Reading an antibody interface with Rickettsieae PemK

The target is the growth inhibitor PemK from Rickettsieae, possibly a single domain of it: MDKIEIKKGDIVVCVLSGDYGKPRPAVVIQSNSLNKTLASILVCPITTYLINTAIYRLLLTPTELNGLKSQSCIMVDKINAISIDKIDTKIGKLSFDEIIELNKALKYCQDLD

The starting binder is an antibody Fv: VH: QVQLVQSGAEVKKPGASVKVSCKGSGYIFTISSVHWVRQAPGQRLEWIGEIFPINGTTYYNQKFKGRVTLTVDISASTAYMELSSLRSEDTAVYYCARIPDYDEDTNGFDVWGQGTLVTVSS VL: DVVMTQSPLSLPVTPGEPASISCRSSQSLLNIYDIYALNWYLQKPGQSPQLLIYGASIRASGVPDRFSGSGSGTDFTLKISRVEAEDVGVYYCMQNLPGSATFGQGTKVEIK

Predicted structure:
Amino acid sequence: MDKIEIKKGDIVVCVLSGDYGKPRPAVVIQSNSLNKTLASILVCPITTYLINTAIYRLLLTPTELNGLKSQSCIMVDKINAISIDKIDTKIGKLSFDEIIELNKALKYCQDLD
Amino acid sequence: QVQLVQSGAEVKKPGASVKVSCKGSGYIFTISSVHWVRQAPGQRLEWIGEIFPINGTTYYNQKFKGRVTLTVDISASTAYMELSSLRSEDTAVYYCARIPDYDEDTNGFDVWGQGTLVTVSS
Amino acid sequence: DVVMTQSPLSLPVTPGEPASISCRSSQSLLNIYDIYALNWYLQKPGQSPQLLIYGASIRASGVPDRFSGSGSGTDFTLKISRVEAEDVGVYYCMQNLPGSATFGQGTKVEIK
Repeated sequence: MDKIEIKKGDIVVCVLSGDYGKPRPAVVIQSNSLNKTLASILVCPITTYLINTAIYRLLLTPTELNGLKSQSCIMVDKINAISIDKIDTKIGKLSFDEIIELNKALKYCQDLD
Repeated sequence: QVQLVQSGAEVKKPGASVKVSCKGSGYIFTISSVHWVRQAPGQRLEWIGEIFPINGTTYYNQKFKGRVTLTVDISASTAYMELSSLRSEDTAVYYCARIPDYDEDTNGFDVWGQGTLVTVSS
Repeated sequence: DVVMTQSPLSLPVTPGEPASISCRSSQSLLNIYDIYALNWYLQKPGQSPQLLIYGASIRASGVPDRFSGSGSGTDFTLKISRVEAEDVGVYYCMQNLPGSATFGQGTKVEIK
């Protein structure tokens, strides 16, 4: 078993494609069953750019659990697949209620249901 | 309270090196980038480079490539800038600044250090 | 290399009047997140620079409403709707596309 398990709802610092090696916070959106078998992981970036208040920009308030220091949002419309080797550390995780809202936003963005 | 506190003023001779420290507090040091900017007397702000504490990745202004080294001590929440082969033109105030939460694509330098005067004279 | 050009370089103002500073980049500052990587800073005499505007148009925390940023592509503007005495100093635009940052020459704003 790996020392660090990555699960859906984890908030990680990682390097995304097109970021020129710049680490940034992101939330893991990939199914936990896939995390065990895939070398890649699906994430959405987190930003403090709060101009767009659409459903695909899910607001997060800082908590001890999520490990954020500033009012932020998940860019649910900017889904990225990255190598698990691009994850530097875990800084927190979403609460159960935040995961429910994340799932609603993901379904909306992808026209699911 | 987020703060960046820099080391004190330095006087150096040409050809020497200087190392300026920048201690961060009140935030998670490893998830915010640290930038270095200088200002010679009466001149514009000039970007020197950046470092990402989490993995030590650095980017340098090409003007300083080969003379500047950026490092971090994560355990001390401190960034360092070392500039070698000093010239009189390197006389300037050197600032550290951060971009919060690794949000480089969105945010600006929201917190600056107080500045460190480096004087290079023969 | 991204070149940042400000105009004017010197801007004498009368208190109570509007002021406008232009900044032009040599290439588009739109990033992959649909955000312009353009910031404005004020450096008051004897002080460290302070962030006024980021993302081309977002006021930083604590910045008065009289400051506004606008623009797109390569052309950006900082406006002060009603200049006050404490607004004197040098204003800088800056680009922060990945892997670099570049300041404009600065615009010195002073009361005439």

Numbering runs sequentially along each chain and follows no antibody scheme. Binder residues carry the label VH or VL, and unlabelled residues belong to PemK. All structures and outcomes here are predictions, with no measured affinities behind them.

The site includes a PemK stretch from Val13 to Pro25, a patch around Thr47 and Tyr49, and residues such as Met75, Lys78 and Asp88. In the starting model, CDR-H2 lies over Lys22 and Pro23, the acidic CDR-H3 meets Lys22 and Arg24, and CDR-L1 reaches Asp19, Met75 and Lys78.

Step 1 is VH Y102I, replacing a CDR-H3 tyrosine that rests against Val13 and Pro23. The variant underperforms the start in silico and is dropped. Its placement on PemK is too uncertain to read contacts from, so a need for the broad ring is only a guess.

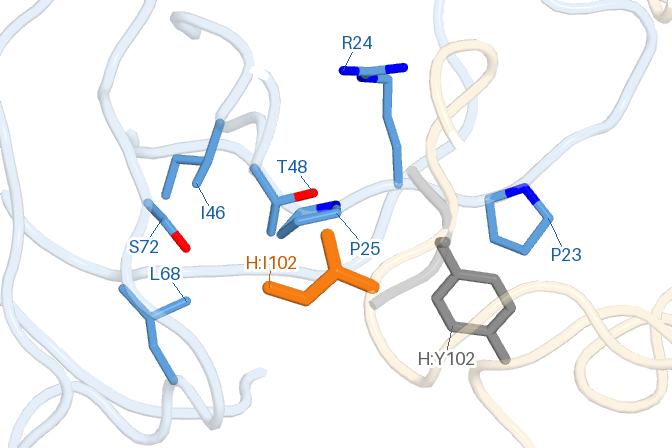
VH Y102I is shown with PemK Pro23, Arg24 and Pro25, with the old side chain gray, the new one orange and target residues blue. Throughout, dashed lines are the polar contacts of just the one model drawn; only those that persist from model to model count as bonds in the text.

Step 2 combines VH F52I, VH E104G and VL I32E. VH Phe52 lies against Lys22 and Pro23, VH Glu104 forms a salt bridge with Lys22, and VL Ile32 grazes Gly18, Asp19 and Lys78. The result is about level with the start, which stays. VH Ile52 contacts Gly21 and Lys22, VH Gly104 hydrogen-bonds to Lys22 through its backbone, and VL Glu32 remains peripheral. A new salt bridge from VH Asp101 to Lys69 may help offset the lost one.

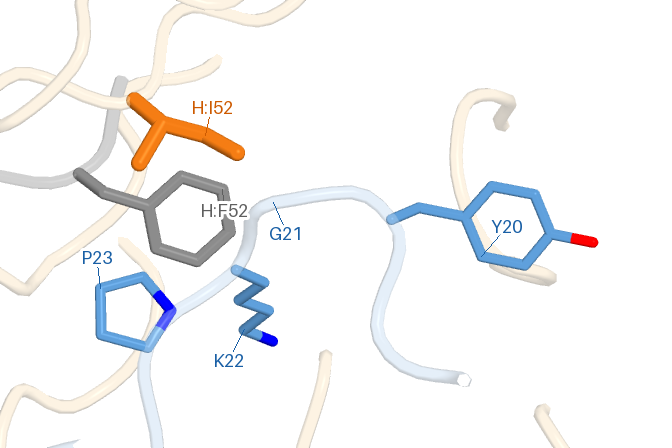
VH F52I is shown beside PemK Tyr20 through Pro23.

Step 3, VH T30R, changes a CDR-H1 threonine with no lasting target contact. It outperforms the start in silico and becomes the best design so far. VH Arg30 forms a salt bridge with Asp88, plausibly because a long, positive side chain reaches a carboxylate that threonine cannot. The binder also shifts, bringing VH Tyr102 onto Ile91 and breaking the bridge from VH Glu50 to Lys22, so the new ion pair may be only part of the reason.

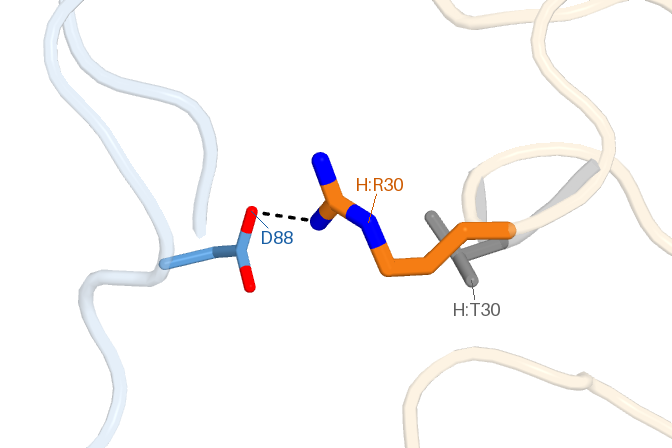
VH T30R is shown with PemK Asp88, with the old binder superimposed on the new pose.

Step 4 makes VL P98D in CDR-L3, where the proline leans on Tyr20. This underperforms the best design so far in silico, and proline stays. The aspartate still meets Tyr20, but VL Ile32 loses contact with Gly18. Partly shielding a carboxylate from water, with no positive partner, is a likely cost.

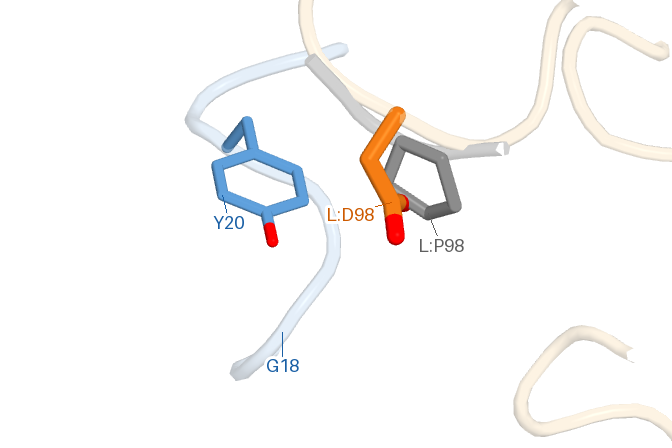
VL P98D is shown near PemK Gly18 and Tyr20.

Step 5 is VH I31Y, at an isoleucine that only brushes Val13 and Pro23. In silico it outperforms the best design so far by a wide margin, and it is carried forward. VH Tyr31 both lies against Asp88 and hydrogen-bonds to it. The longer side chain probably fills underused space while offering the carboxylate a hydroxyl.

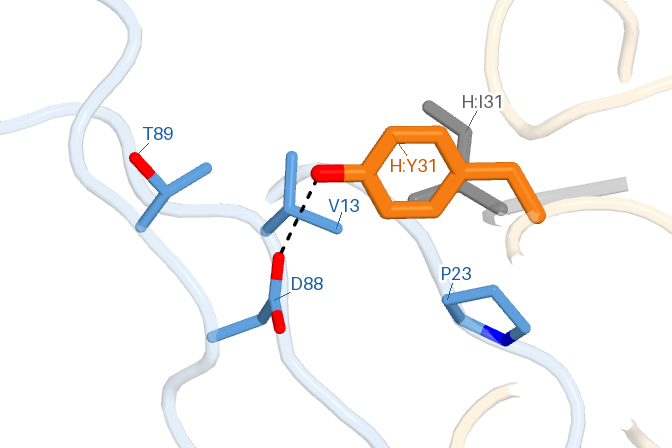
VH I31Y is shown among PemK Val13, Pro23, Asp88 and Thr89.

Step 6 brings together VH I54L, VH N55F and VL I58V. VH Ile54 contacts Pro23 and Asp88, VH Asn55 hydrogen-bonds to the Gly21 backbone, and VL Ile58 sits against Tyr49 and Ile51. Predicted performance hardly moves, and none is kept. VH Leu54 has the same partners, VH Phe55 trades the hydrogen bond for packing with Val15 and Lys86, and the shorter VL Val58 scarcely reaches Tyr49. Gains and losses may cancel.

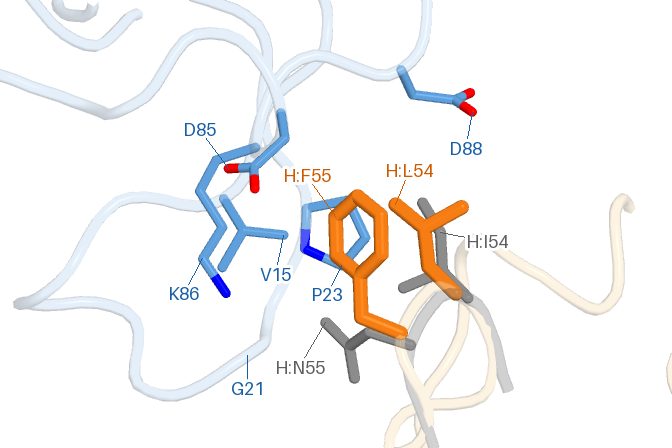
VH I54L and N55F are shown with PemK Val15, Gly21, Pro23, Lys86 and Asp88.

Step 7, VL D34N, neutralizes an aspartate that pairs with Arg57 and Lys78 but also sits near the negative Asp77. The variant underperforms in silico and is set aside. VL Asn34 makes only glancing contact with Tyr49 and Arg57. Since the two side chains are similar in size, charge is the likely difference: the two salt bridges seem to outweigh any repulsion from Asp77.

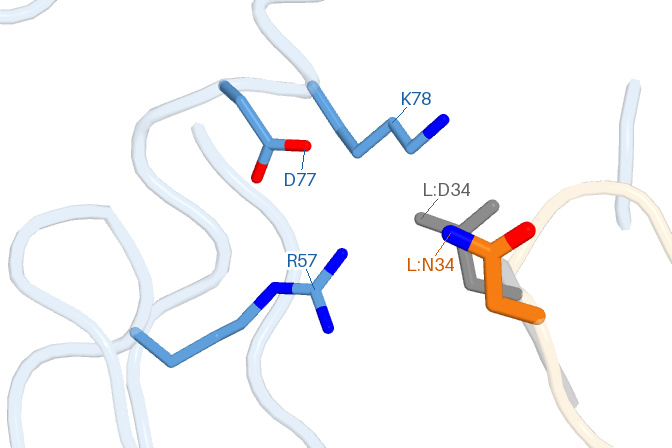
VL D34N is shown with PemK Arg57, Asp77 and Lys78.

Step 8 is VL I32S. The isoleucine now touches Gly18, and its backbone hydrogen-bonds to Lys78. The variant roughly ties the best design so far and is not adopted. Serine gives up the Gly18 contact but retains the backbone bond, suggesting that this side chain contributes little.

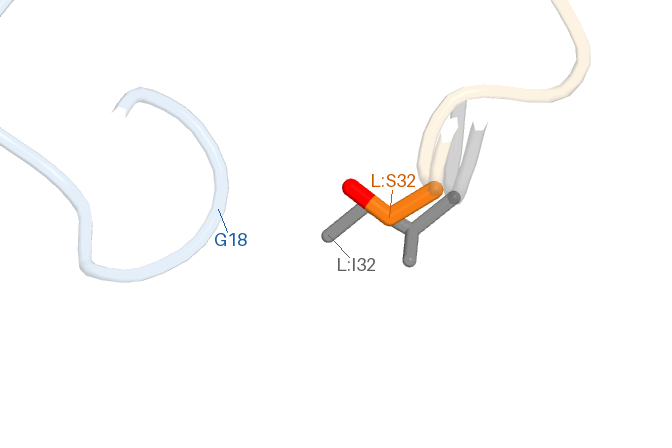
VL I32S is shown beside PemK Gly18.

Step 9 returns to the proline against Tyr20 with VL P98Y. There is no appreciable change in silico, so proline remains. The tyrosine also packs with Tyr20, while one hydrogen bond is gained and another lost elsewhere. Read alongside step 4, this suggests that the position accepts extra bulk more readily than a negative charge.

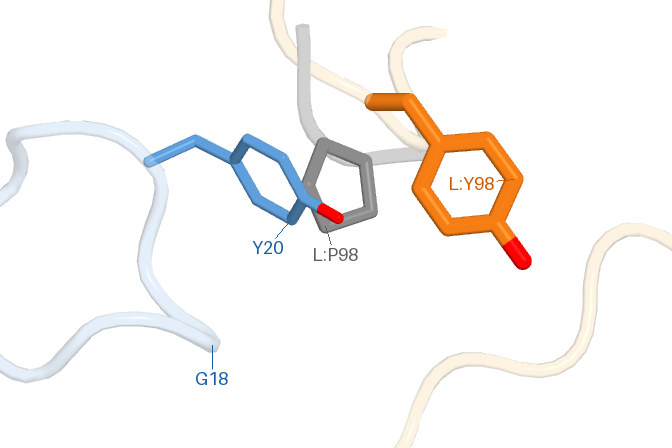
VL P98Y is shown near PemK Gly18 and Tyr20.

Step 10 combines VH F52I, VH I54L and VL N96S. VH Phe52 covers Gly21 and Lys22, VH Ile54 meets Pro23 and Asp88, and VL Asn96 has no consistent partner on PemK. Together they outperform the best design so far in silico, and all three are kept. VH Ile52 retains both partners, VH Leu54 retains Pro23, and VL Ser96 stays off the target, while VH Tyr31 gains contact with Pro23. A subtly better fit is possible, but the contacts do not clearly explain the gain, and no single substitution can take the credit.

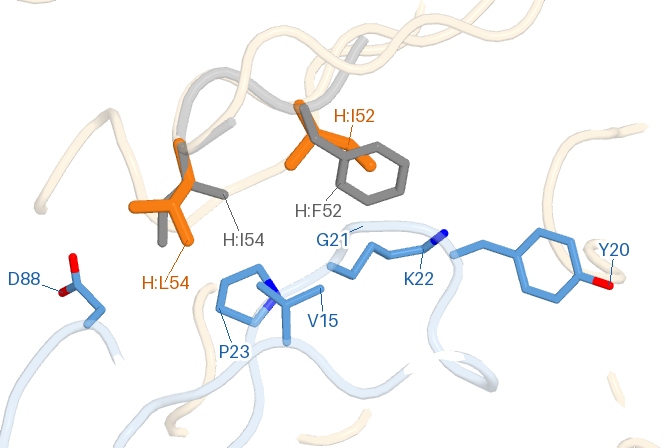
VH F52I and I54L are shown with PemK Gly21, Lys22, Pro23 and Asp88.

Step 11 makes VH Y31F, VL G55D and VL S57T. VH Tyr31 contacts Val13, Pro23 and Asp88, hydrogen-bonding to the last, while VL Gly55 and VL Ser57 skim Tyr49 and Ile51 respectively. The combination underperforms heavily in silico and is discarded. The pose shifts, with VH Phe31 against Val13 and Thr89, VL Asp55 against Tyr49, and VL Thr57 off the target. Losing the hydroxyl's bond to Asp88 is a plausible cause, but so is placing a charge beside Tyr49, and this step cannot separate them.

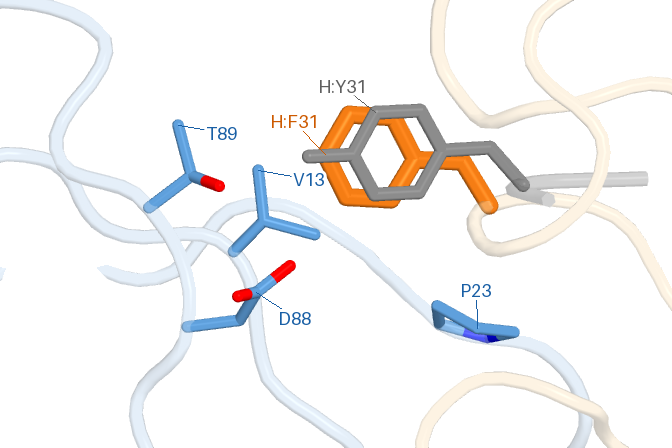
VH Y31F is shown among PemK Val13, Pro23, Asp88 and Thr89.

Step 12, VL Y33S, replaces a tyrosine that hydrogen-bonds to Asp19 and nestles among Asp19, Arg24, Pro45 and Met75. It underperforms in silico by a large margin, so tyrosine stays. Serine keeps only the Met75 contact and is probably too small to fill the space that the ring occupies.

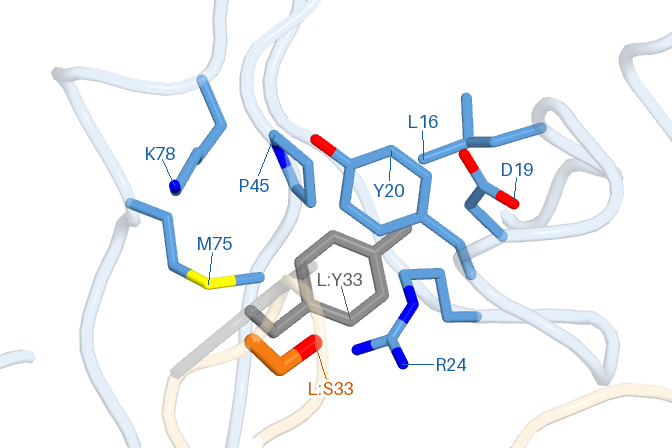
VL Y33S is shown with PemK Asp19, Arg24, Pro45 and Met75.

Step 13 is VH D103W, at an aspartate with a salt bridge to Lys69 and a backbone hydrogen bond to Ser70. The predicted outcome is about the same, and the substitution is not retained. Tryptophan loses both polar interactions but still lies against Lys69. Its broad ring may compensate, or those bonds may be worth little.

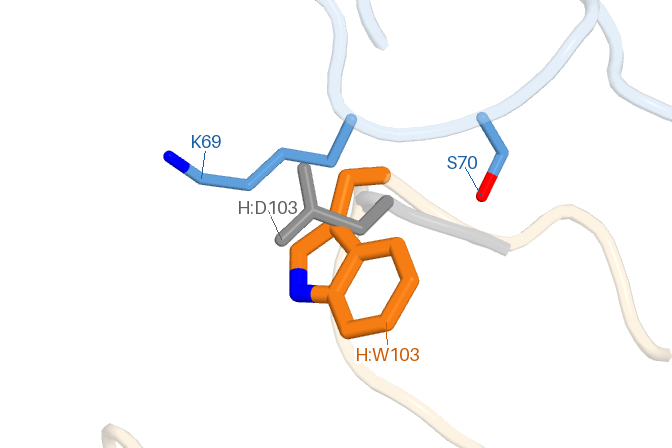
VH D103W is shown beside PemK Lys69 and Ser70.

Step 14 joins VH Y102L, VH D105G and VL Y33F. VH Tyr102 spans Val13, Arg24, Pro25 and Ile91. VH Asp105 pairs with Arg24 and hydrogen-bonds to Thr47 and, through its backbone, Thr48, while VL Tyr33 sits as in step 12. The set underperforms in silico and is dropped. VH Leu102 reaches only Val13 and Pro25, VH Gly105 hardly meets Arg24, and VL Phe33 preserves the packing and adds Leu16 but lacks the bond to Asp19. Any of these losses could contribute.

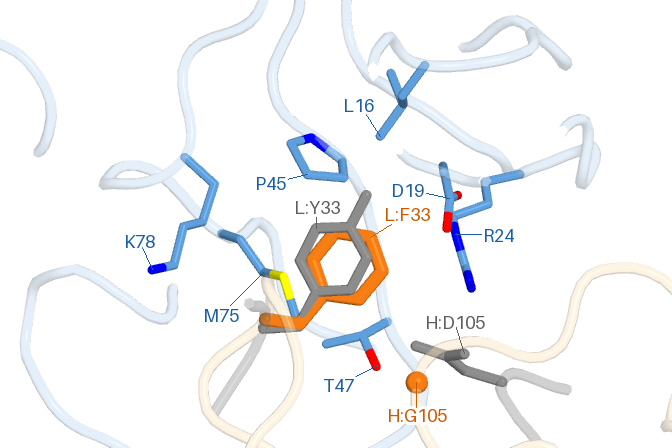
VL Y33F and VH D105G are shown with PemK Asp19, Arg24, Pro45, Thr47 and Met75.

Step 15 tries VL Y33W at that same tyrosine among Asp19, Arg24, Pro45 and Met75. It comes out on a par with the best design so far, which is kept. Tryptophan preserves the packing and the Asp19 hydrogen bond and adds Leu16, Gly18 and Lys78, although VH contacts with Lys22 and Lys69 are lost. Either large aromatic with a hydrogen-bond donor appears to suit this position.

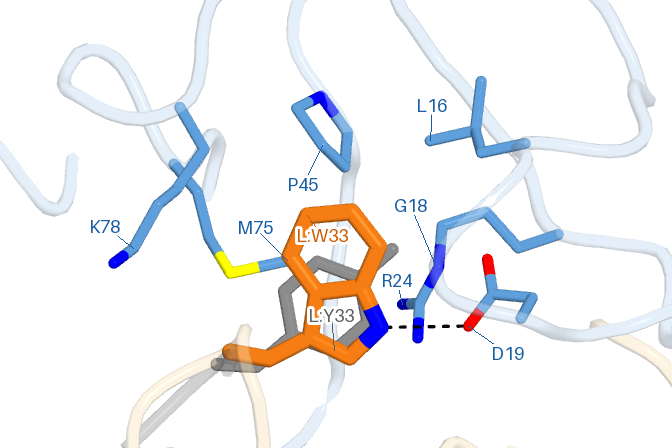
VL Y33W is shown with PemK Leu16, Asp19, Arg24, Pro45, Met75 and Lys78.

Step 16, VH T57Y, enlarges a threonine that only just reaches Tyr20. The result is essentially unchanged in silico, and threonine stays. The tyrosine rests on Gly21, a contact that is perhaps too peripheral to matter.

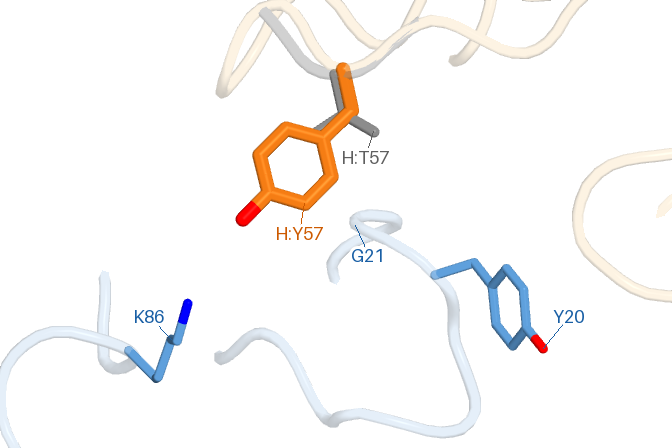
VH T57Y is shown near PemK Tyr20, Gly21 and Lys86.

The best design overall comes from step 10 and carries VH T30R, I31Y, F52I and I54L with VL N96S. It far outperforms the start in silico, and its interface is predicted with confidence.

Its sequence is: VH: QVQLVQSGAEVKKPGASVKVSCKGSGYIFRYSSVHWVRQAPGQRLEWIGEIIPLNGTTYYNQKFKGRVTLTVDISASTAYMELSSLRSEDTAVYYCARIPDYDEDTNGFDVWGQGTLVTVSS VL: DVVMTQSPLSLPVTPGEPASISCRSSQSLLNIYDIYALNWYLQKPGQSPQLLIYGASIRASGVPDRFSGSGSGTDFTLKISRVEAEDVGVYYCMQSLPGSATFGQGTKVEIK

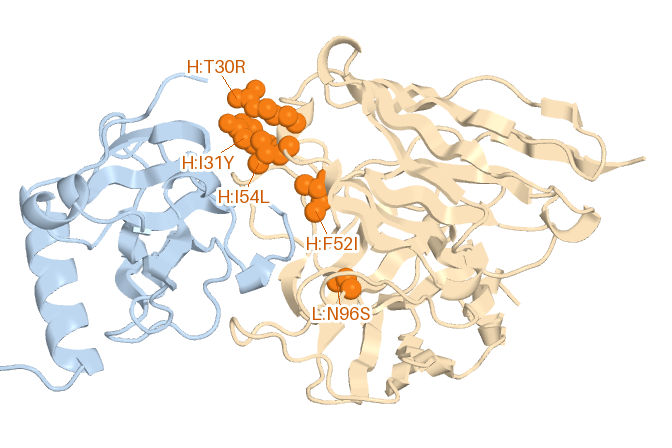
The final complex is shown with PemK pale blue, the binder pale orange and side chains that differ from the start as orange spheres.

The predictions favor a binder that sets large aromatic side chains against PemK. The clearest cases are tyrosine at VH 31, hydrogen-bonded to Asp88, and tyrosine or tryptophan at VL 33, filling the space by Arg24, Pro45 and Met75 while bonding to Asp19. Tyrosine also seems preferable to an aliphatic residue at VH 102, although the structural evidence is less direct.

Charge is favored in particular places. Aspartate suits VL 34, opposite Arg57 and Lys78. Arginine at VH 30 helps when introduced, though its bridge to Asp88 is not among the final model's main contacts. VH Asp105 against Arg24, and VH Ile52 and VH Leu54 over Gly21 to Pro23, are reasonable choices supported only by combined substitutions.

The changes to avoid are shrinking VL 33 to a small side chain, neutralizing VL 34, putting aspartate at VL 98 and, probably, removing the hydroxyl at VH 31. VL 32, VH 57 and VH 103 tolerate the replacements tried, with no predicted gain in binding.